# Side-chain swaps in a minibinder for a Bacillus phage XkdN-like protein

## The starting design

The starting design was a 70-residue, three-helix minibinder modelled against a phage XkdN-like protein from Bacillus.

Target: MTELQKKQFASLDDLFGVNTDERVRGEVKVQTIDGQYLVLPMKSVDADEEQKIRKTSTTKVPQKKGMPPLEQMNEAKYNALMIAAATDETRTNIDWKSPELQKKVGAPVPNPEFVVPKILSLGGIVKATQYIVELSGLGQDSMEDEIESVKN

Starting binder: SMFEGLTPQQVAMQQARFHRRAKREGLTPDQLRKILDRNRGAIEEAYRKASPRVRGMIEAAYRDLVAMTQ

Co-folded model of the target and the binder:
Amino acid sequence: MTELQKKQFASLDDLFGVNTDERVRGEVKVQTIDGQYLVLPMKSVDADEEQKIRKTSTTKVPQKKGMPPLEQMNEAKYNALMIAAATDETRTNIDWKSPELQKKVGAPVPNPEFVVPKILSLGGIVKATQYIVELSGLGQDSMEDEIESVKN
Amino acid sequence: SMFEGLTPQQVAMQQARFHRRAKREGLTPDQLRKILDRNRGAIEEAYRKASPRVRGMIEAAYRDLVAMTQ
Repeated sequence: MTELQKKQFASLDDLFGVNTDERVRGEVKVQTIDGQYLVLPMKSVDADEEQKIRKTSTTKVPQKKGMPPLEQMNEAKYNALMIAAATDETRTNIDWKSPELQKKVGAPVPNPEFVVPKILSLGGIVKATQYIVELSGLGQDSMEDEIESVKN
Repeated sequence: SMFEGLTPQQVAMQQARFHRRAKREGLTPDQLRKILDRNRGAIEEAYRKASPRVRGMIEAAYRDLVAMTQ
């Protein structure tokens, strides 16, 4: 006889009910460098994508003997790569890696970290990155746990 | 920790989110202080790793949270 309904814990069947190909989707309005506004269609970024972007955007700087290396984040690169990964290609033809966009903005290579900042304002990039992080659920569950812990 | 595993910029964003949520939930100064005390180490680590611009963001968001503990 199985334990009667351990409803408080997830089961394997609950995991099978998750659609692993589906993304959370939304839109964010951002300012361009010339003061106009664009509405970007966005999708959530999954854990593997974010880790790859984080690794690519982080360098290790050697420290004095006996100290672990200091990790330094290139925030501009991180933000641009997140915007590119989160742009929902099913709802727009925007390709941040386009050679045509590269040529238009005079970027040295067709990489988002050089293209995005020539199109979007700094404020627009920060706003979009904030939206993508929220859309992707980073840190939300931990915040709920903290709040619950002090209200008991 | 609600800040563990986040980039320094994400820590600044999370502080702002927590500030809004703490207001909405009506957390008392003591409740907020308990949460901040448990998370101070993670915020300090993010501050140390951050660029000057992001350090300013973390510091400003932290001051707003501390003000709520008064």

The binder's first helix ran from the target's Y78 and N79, past Q130 and E134, to M143 and I147. Its second helix lay against target E146 and V150, and the start of its third met target E75. All structures and binding outcomes described here were computational predictions, not measurements.

## Trial 1: R21K and Q31L

The R21K/Q31L variant was predicted to bind about as strongly as the starting design. In helix 1, K21 reproduced the arginine's contacts with target M143 and I147 and its salt bridge to E144. In helix 2, L31 gave up a hydrogen bond to the target's V150 backbone but rested against V150 and K151. The swaps were not kept.

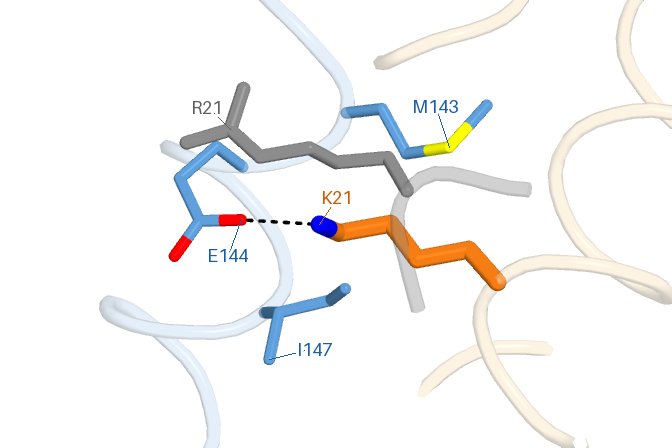
R21K beside target M143, E144 and I147, with the old side chain gray, the new one orange and target residues blue. These views use one predicted model apiece and draw its polar contacts as dashes; some don't hold up in repeat predictions, and the text doesn't count them.

## Trial 2: L27A and Q31N

With L27A and Q31N, the binder ranked below the best design so far in predicted binding. Loop residue 27 went from touching target K151 to touching V150, while N31 retained the hydrogen bond to V150's backbone but lost the packing against that residue. Two shorter side chains may have covered this patch less well. Both were dropped.

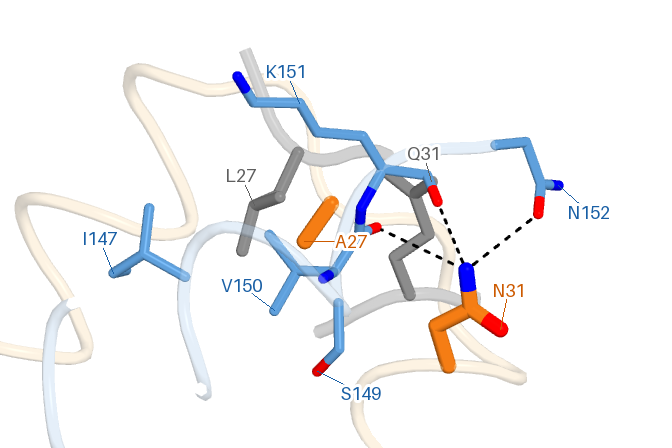
Q31N and L27A near target I147, V150 and K151.

## Trial 3: E25D, I35R and N39S

Once E25D, I35R and N39S were in the sequence, predicted affinity was far lower, and the binder could not be placed reliably. Originally, E25 had paired with target K151, I35 had lain against E146 and V150, and N39 had hydrogen-bonded to E146. A charge replacing the nonpolar I35 was a plausible cause, but no swap was isolated, and all were discarded.

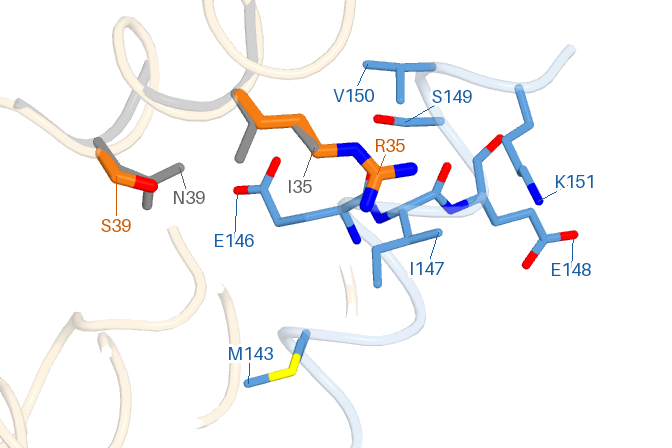
I35R and N39S, laid onto the earlier design's pose, near target E146, I147 and V150.

## Trial 4: Q14M, R17E and R38M

For Q14M, R17E and R38M, computed binding was on a par with the best design so far. M14 stayed beside target G139 and M143 but lost the hydrogen bond to G139's backbone. E17 touched target M143 instead of pairing with E134, and M38 replaced polar bonds to target E146 and S149 with packing against E146. Those polar links appeared dispensable in this combination, which was not retained.

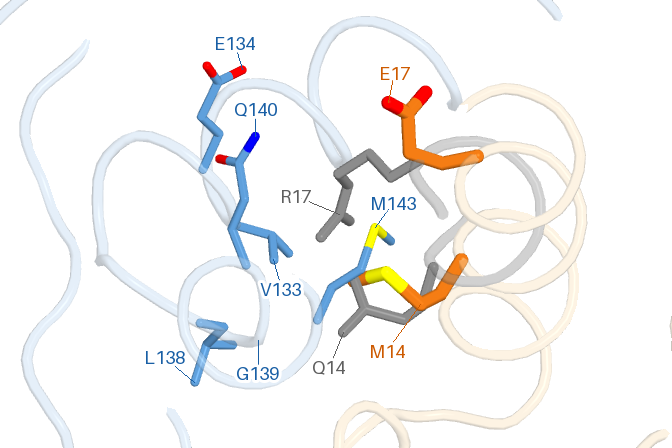
Q14M and R17E near target E134, G139 and M143.

## Trial 5: R20H

The R20H variant was modelled as neither appreciably stronger nor weaker. Neither side chain made lasting contact with the target from this helix 1 position, which probably explained the indifference. R20 stayed.

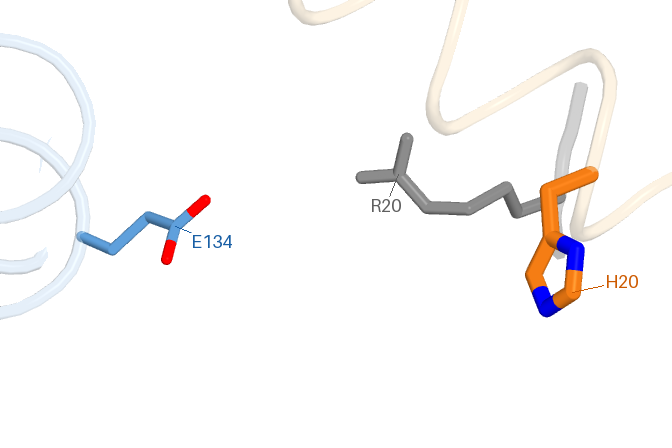
R20H and target E134.

## Trial 6: K49R

With K49R, the binder ranked alongside the best design so far in predicted binding. The helix 2 lysine had only grazed target E71, whereas arginine lay against it. This peripheral contact apparently added little, and K49 remained.

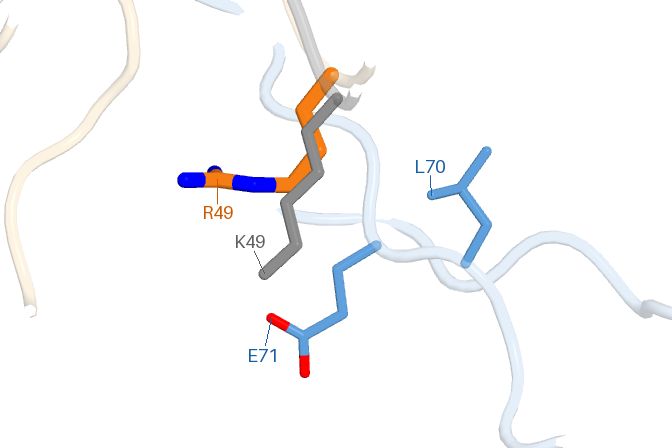
K49R near target L70 and E71.

## Trial 7: I35D

After the I35D swap, expected affinity was far lower, with no dependable binding arrangement. Isoleucine had rested against target E146 and V150. Aspartate would remove that nonpolar surface and bring a negative charge into a sheltered spot near E146. Together with trial 3, this suggested that position 35 accepted charge poorly, and I35 was retained.

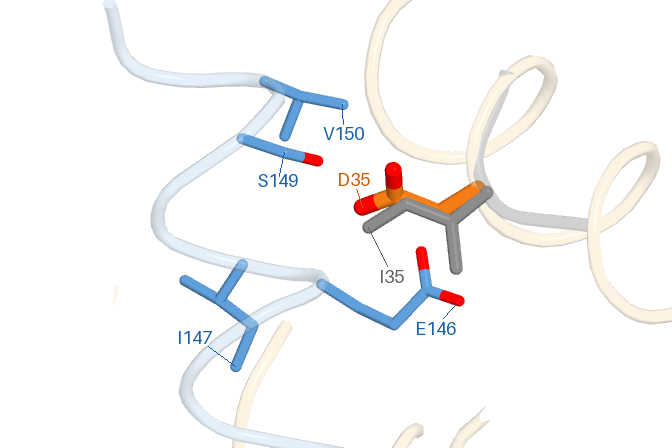
I35D, laid onto the earlier design's pose, near target E146, I147 and V150.

## Trial 8: R38E

For R38E, predicted binding roughly matched the best design so far. The salt bridge to target E146 and hydrogen bond to S149 disappeared, leaving E38 close to the like charge of E146. The contacts did not explain this tolerance, although water may have screened the charges. As in trial 4, the arginine seemed optional, but it stayed.

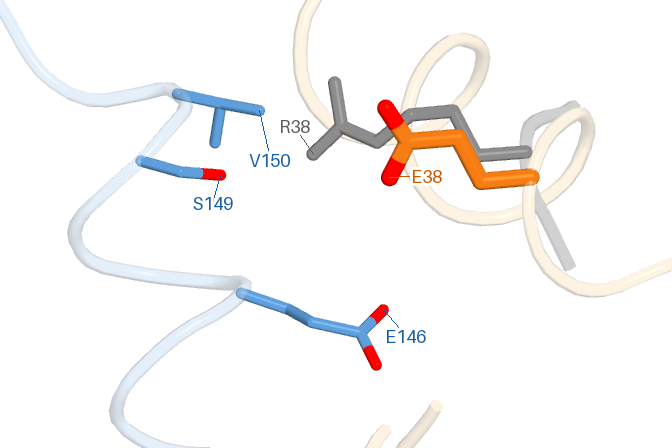
R38E near target E146, S149 and V150.

## Trial 9: F18R

The F18R variant was predicted to be a far weaker binder, and its placement was uncertain. In helix 1, F18 had covered target M143 and I147. Arginine's charged tip would be costly to bury against those hydrophobic side chains, the likely reason for the loss. The swap was rejected.

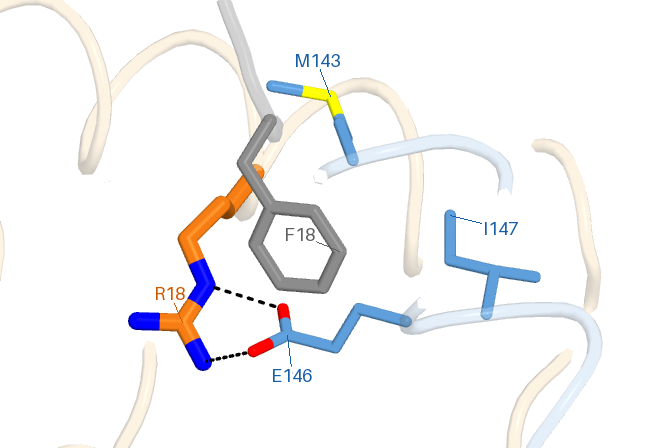
F18R near target M143, E146 and I147.

## Trial 10: F18L, I35M and A50G

With F18L, I35M and A50G, the binder ranked level with the best design so far in modelled binding. L18 only brushed target M143, while M35 kept the contacts with E146 and V150 and added I147. Loop position 50 skimmed target E75 before and after. Nonpolar replacements at 18 and 35 were thus tolerated together, though the set was not adopted.

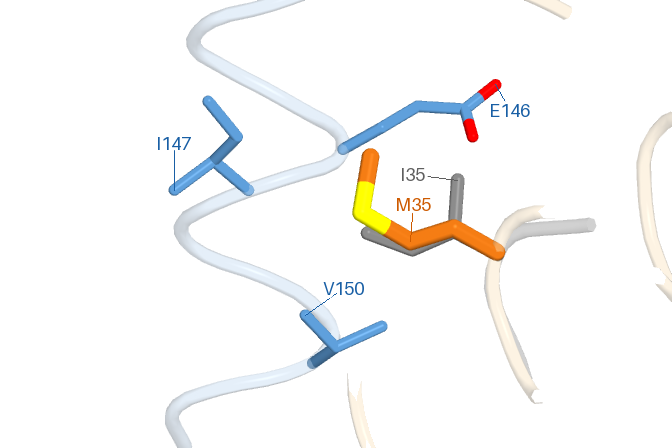
I35M near target E146, I147 and V150.

## Trial 11: R21Y and Q31R

Once R21Y and Q31R were introduced, predicted affinity fell sharply, and no trustworthy complex emerged. R21 had lain across target M143 and I147 and paired with E144, while Q31 had bonded to V150's backbone. A rigid ring at 21 or a long cation near target K151 might have fitted poorly, but their effects could not be separated. Neither was kept.

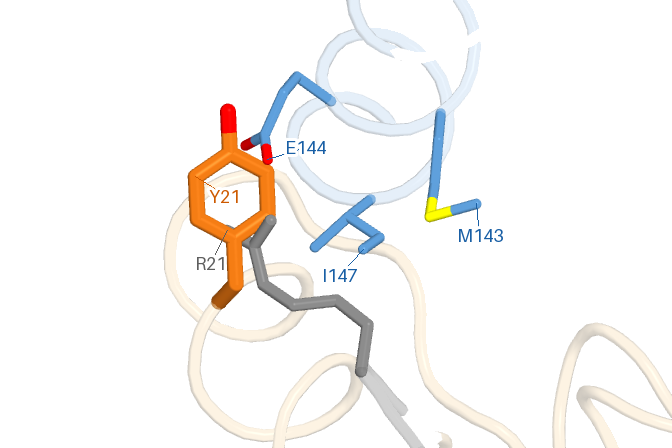
R21Y, laid onto the earlier design's pose, near target M143, E144 and I147.

## Trial 12: Q10W, L27V and Q31T

For Q10W, L27V and Q31T, computed binding showed a loss relative to the best design so far, and the binding mode was unresolved. Q10 had hydrogen-bonded to target Y78 and touched V133, in a space that tryptophan may have crowded. The branched V27 and T31 might also have fallen short of target K151 and V150. All were set aside.

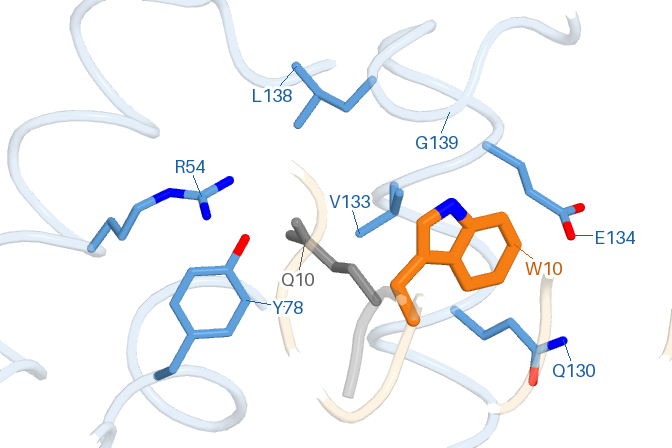
Q10W near target R54, Y78 and V133.

## Trial 13: F18L, E25D and R53F

The F18L/E25D/R53F variant was predicted to be the stronger binder and became the best design so far. L18 retained contact with target I147 but not M143, and D25 preserved the salt bridge to K151. In helix 3, R53 had scarcely reached target V126, whereas F53 settled against L122 and V126. This new hydrophobic contact was a plausible source of the gain, although it was not tested alone.

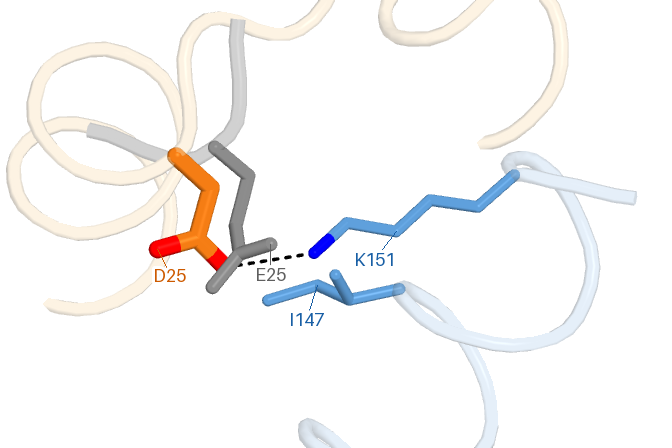
E25D near target I147 and K151.

## Trial 14: R21Q and V54T

With R21Q and V54T, the binder ranked above the best design so far in predicted binding, and both swaps were carried forward. Q21 still lay against target M143 and I147, without the salt bridge to E144. In helix 3, T54 kept valine's contact with target E75 and added a hydrogen bond. A hydroxyl should suit a carboxylate better than a methyl group does, but the credit belonged to the pair.

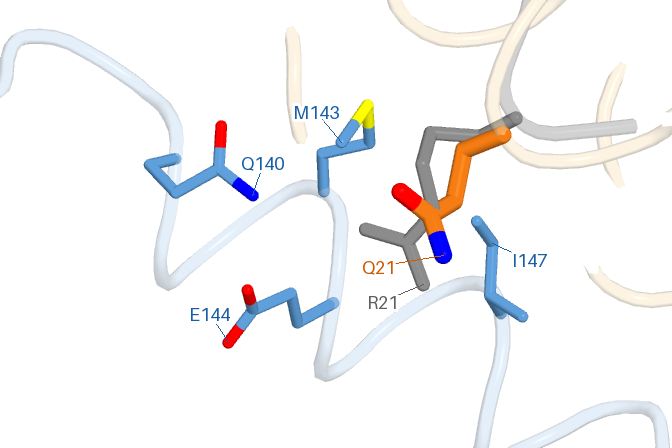
R21Q near target M143, E144 and I147.

## Trial 15: Q9M

After Q9M, expected affinity was essentially unchanged. Near the start of helix 1, glutamine had hydrogen-bonded to target N79 and touched E75. M9 instead reached target V126 and bonded to E75 through its backbone. The exchange appeared even, and Q9 was left in place.

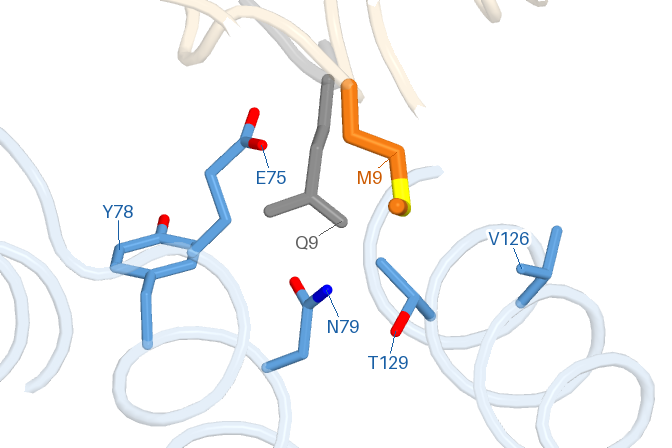
Q9M near target E75, N79 and V126.

## Trial 16: D25E

For D25E, modelled binding was comparable to the best design so far. Both acids formed a salt bridge with target K151, so their length seemed unimportant. This reversal also suggested that E25D had contributed little in trial 13. D25 was retained.

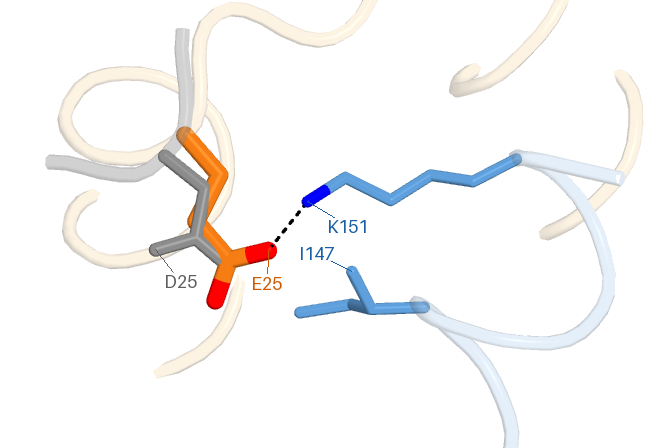
D25E near target I147 and K151.

## Trial 17: R17Y

The R17Y variant was computed to be a much weaker binder. Tyrosine kept the contact with target M143 but lost the hydrogen bond to L138's backbone. Elsewhere, binder M13 left target V133, and binder I35 and R38 lost their contacts with E146. Because glutamate had been tolerated here in trial 4, alongside other swaps, ring bulk was a likelier cause than lost charge. R17 stayed.

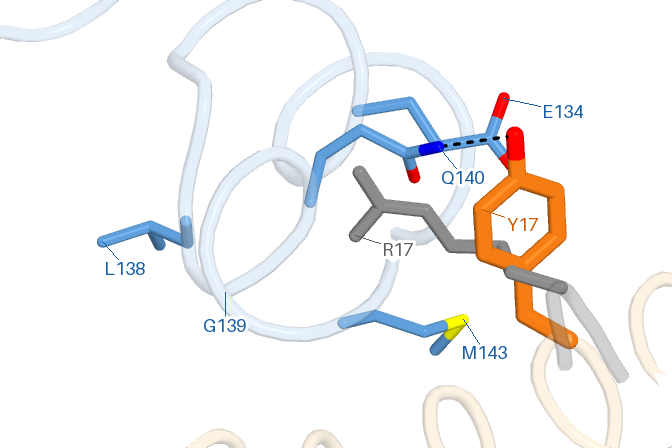
R17Y near target E134, L138 and M143.

## Trial 18: M13F

With M13F, the binder ranked far above the best design so far in predicted binding, and the swap was kept. Methionine had touched target Q130, V133 and E134. Phenylalanine lay across V126, T129, Q130 and V133, and binder Q10 gained hydrogen bonds to target E50 and R54. The ring probably filled this largely uncharged helical face better and helped seat helix 1.

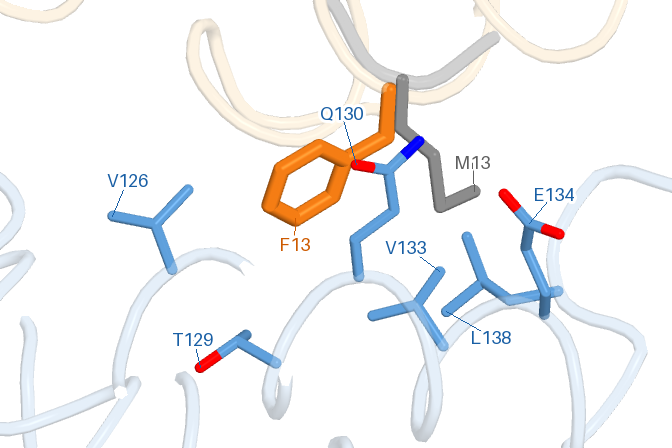
M13F near target V126, T129, Q130 and V133.

## The final design

The overall best design carried M13F, F18L, R21Q, E25D, R53F and V54T. Its predicted binding was far better than that of the start, and its interface was modelled with confidence.

Final binder: SMFEGLTPQQVAFQQARLHRQAKRDGLTPDQLRKILDRNRGAIEEAYRKASPFTRGMIEAAYRDLVAMTQ

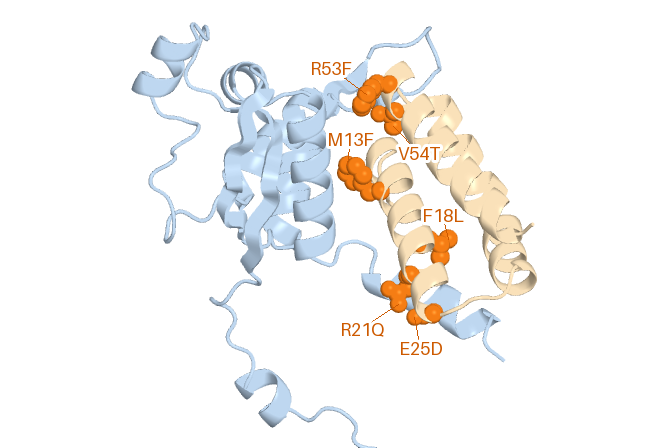
The whole final complex, with the target pale blue, the binder pale orange and side chains that differ from the start as orange spheres.

## What this target wants from a binder

The predictions favored nonpolar coverage of two target regions. Along L122, V126, T129 and V133, they favored phenylalanine at binder position 13, the only swap to give a gain alone, with less direct support for phenylalanine at 53. Around target M143, I147 and V150, they favored leucine or phenylalanine at binder 18 and isoleucine or methionine at 35.

The preferred polar residues were binder Q10 beside target E50, R54 and Y78, either acid at binder 25 beside K151, and Q21 together with T54, whose hydroxyl met target E75. Binder positions 9, 20, 38 and 49 tolerated the swaps tried, and the salt bridges from 21 and 38 appeared dispensable.

The predictions most clearly disfavored arginine at binder 18, aspartate at 35 and tyrosine at 17. Arginine at 35 or 31, bulky rings at 10 or 21, and shorter side chains at 27 and 31 also accompanied losses, but only in combinations, so those cautions were less certain.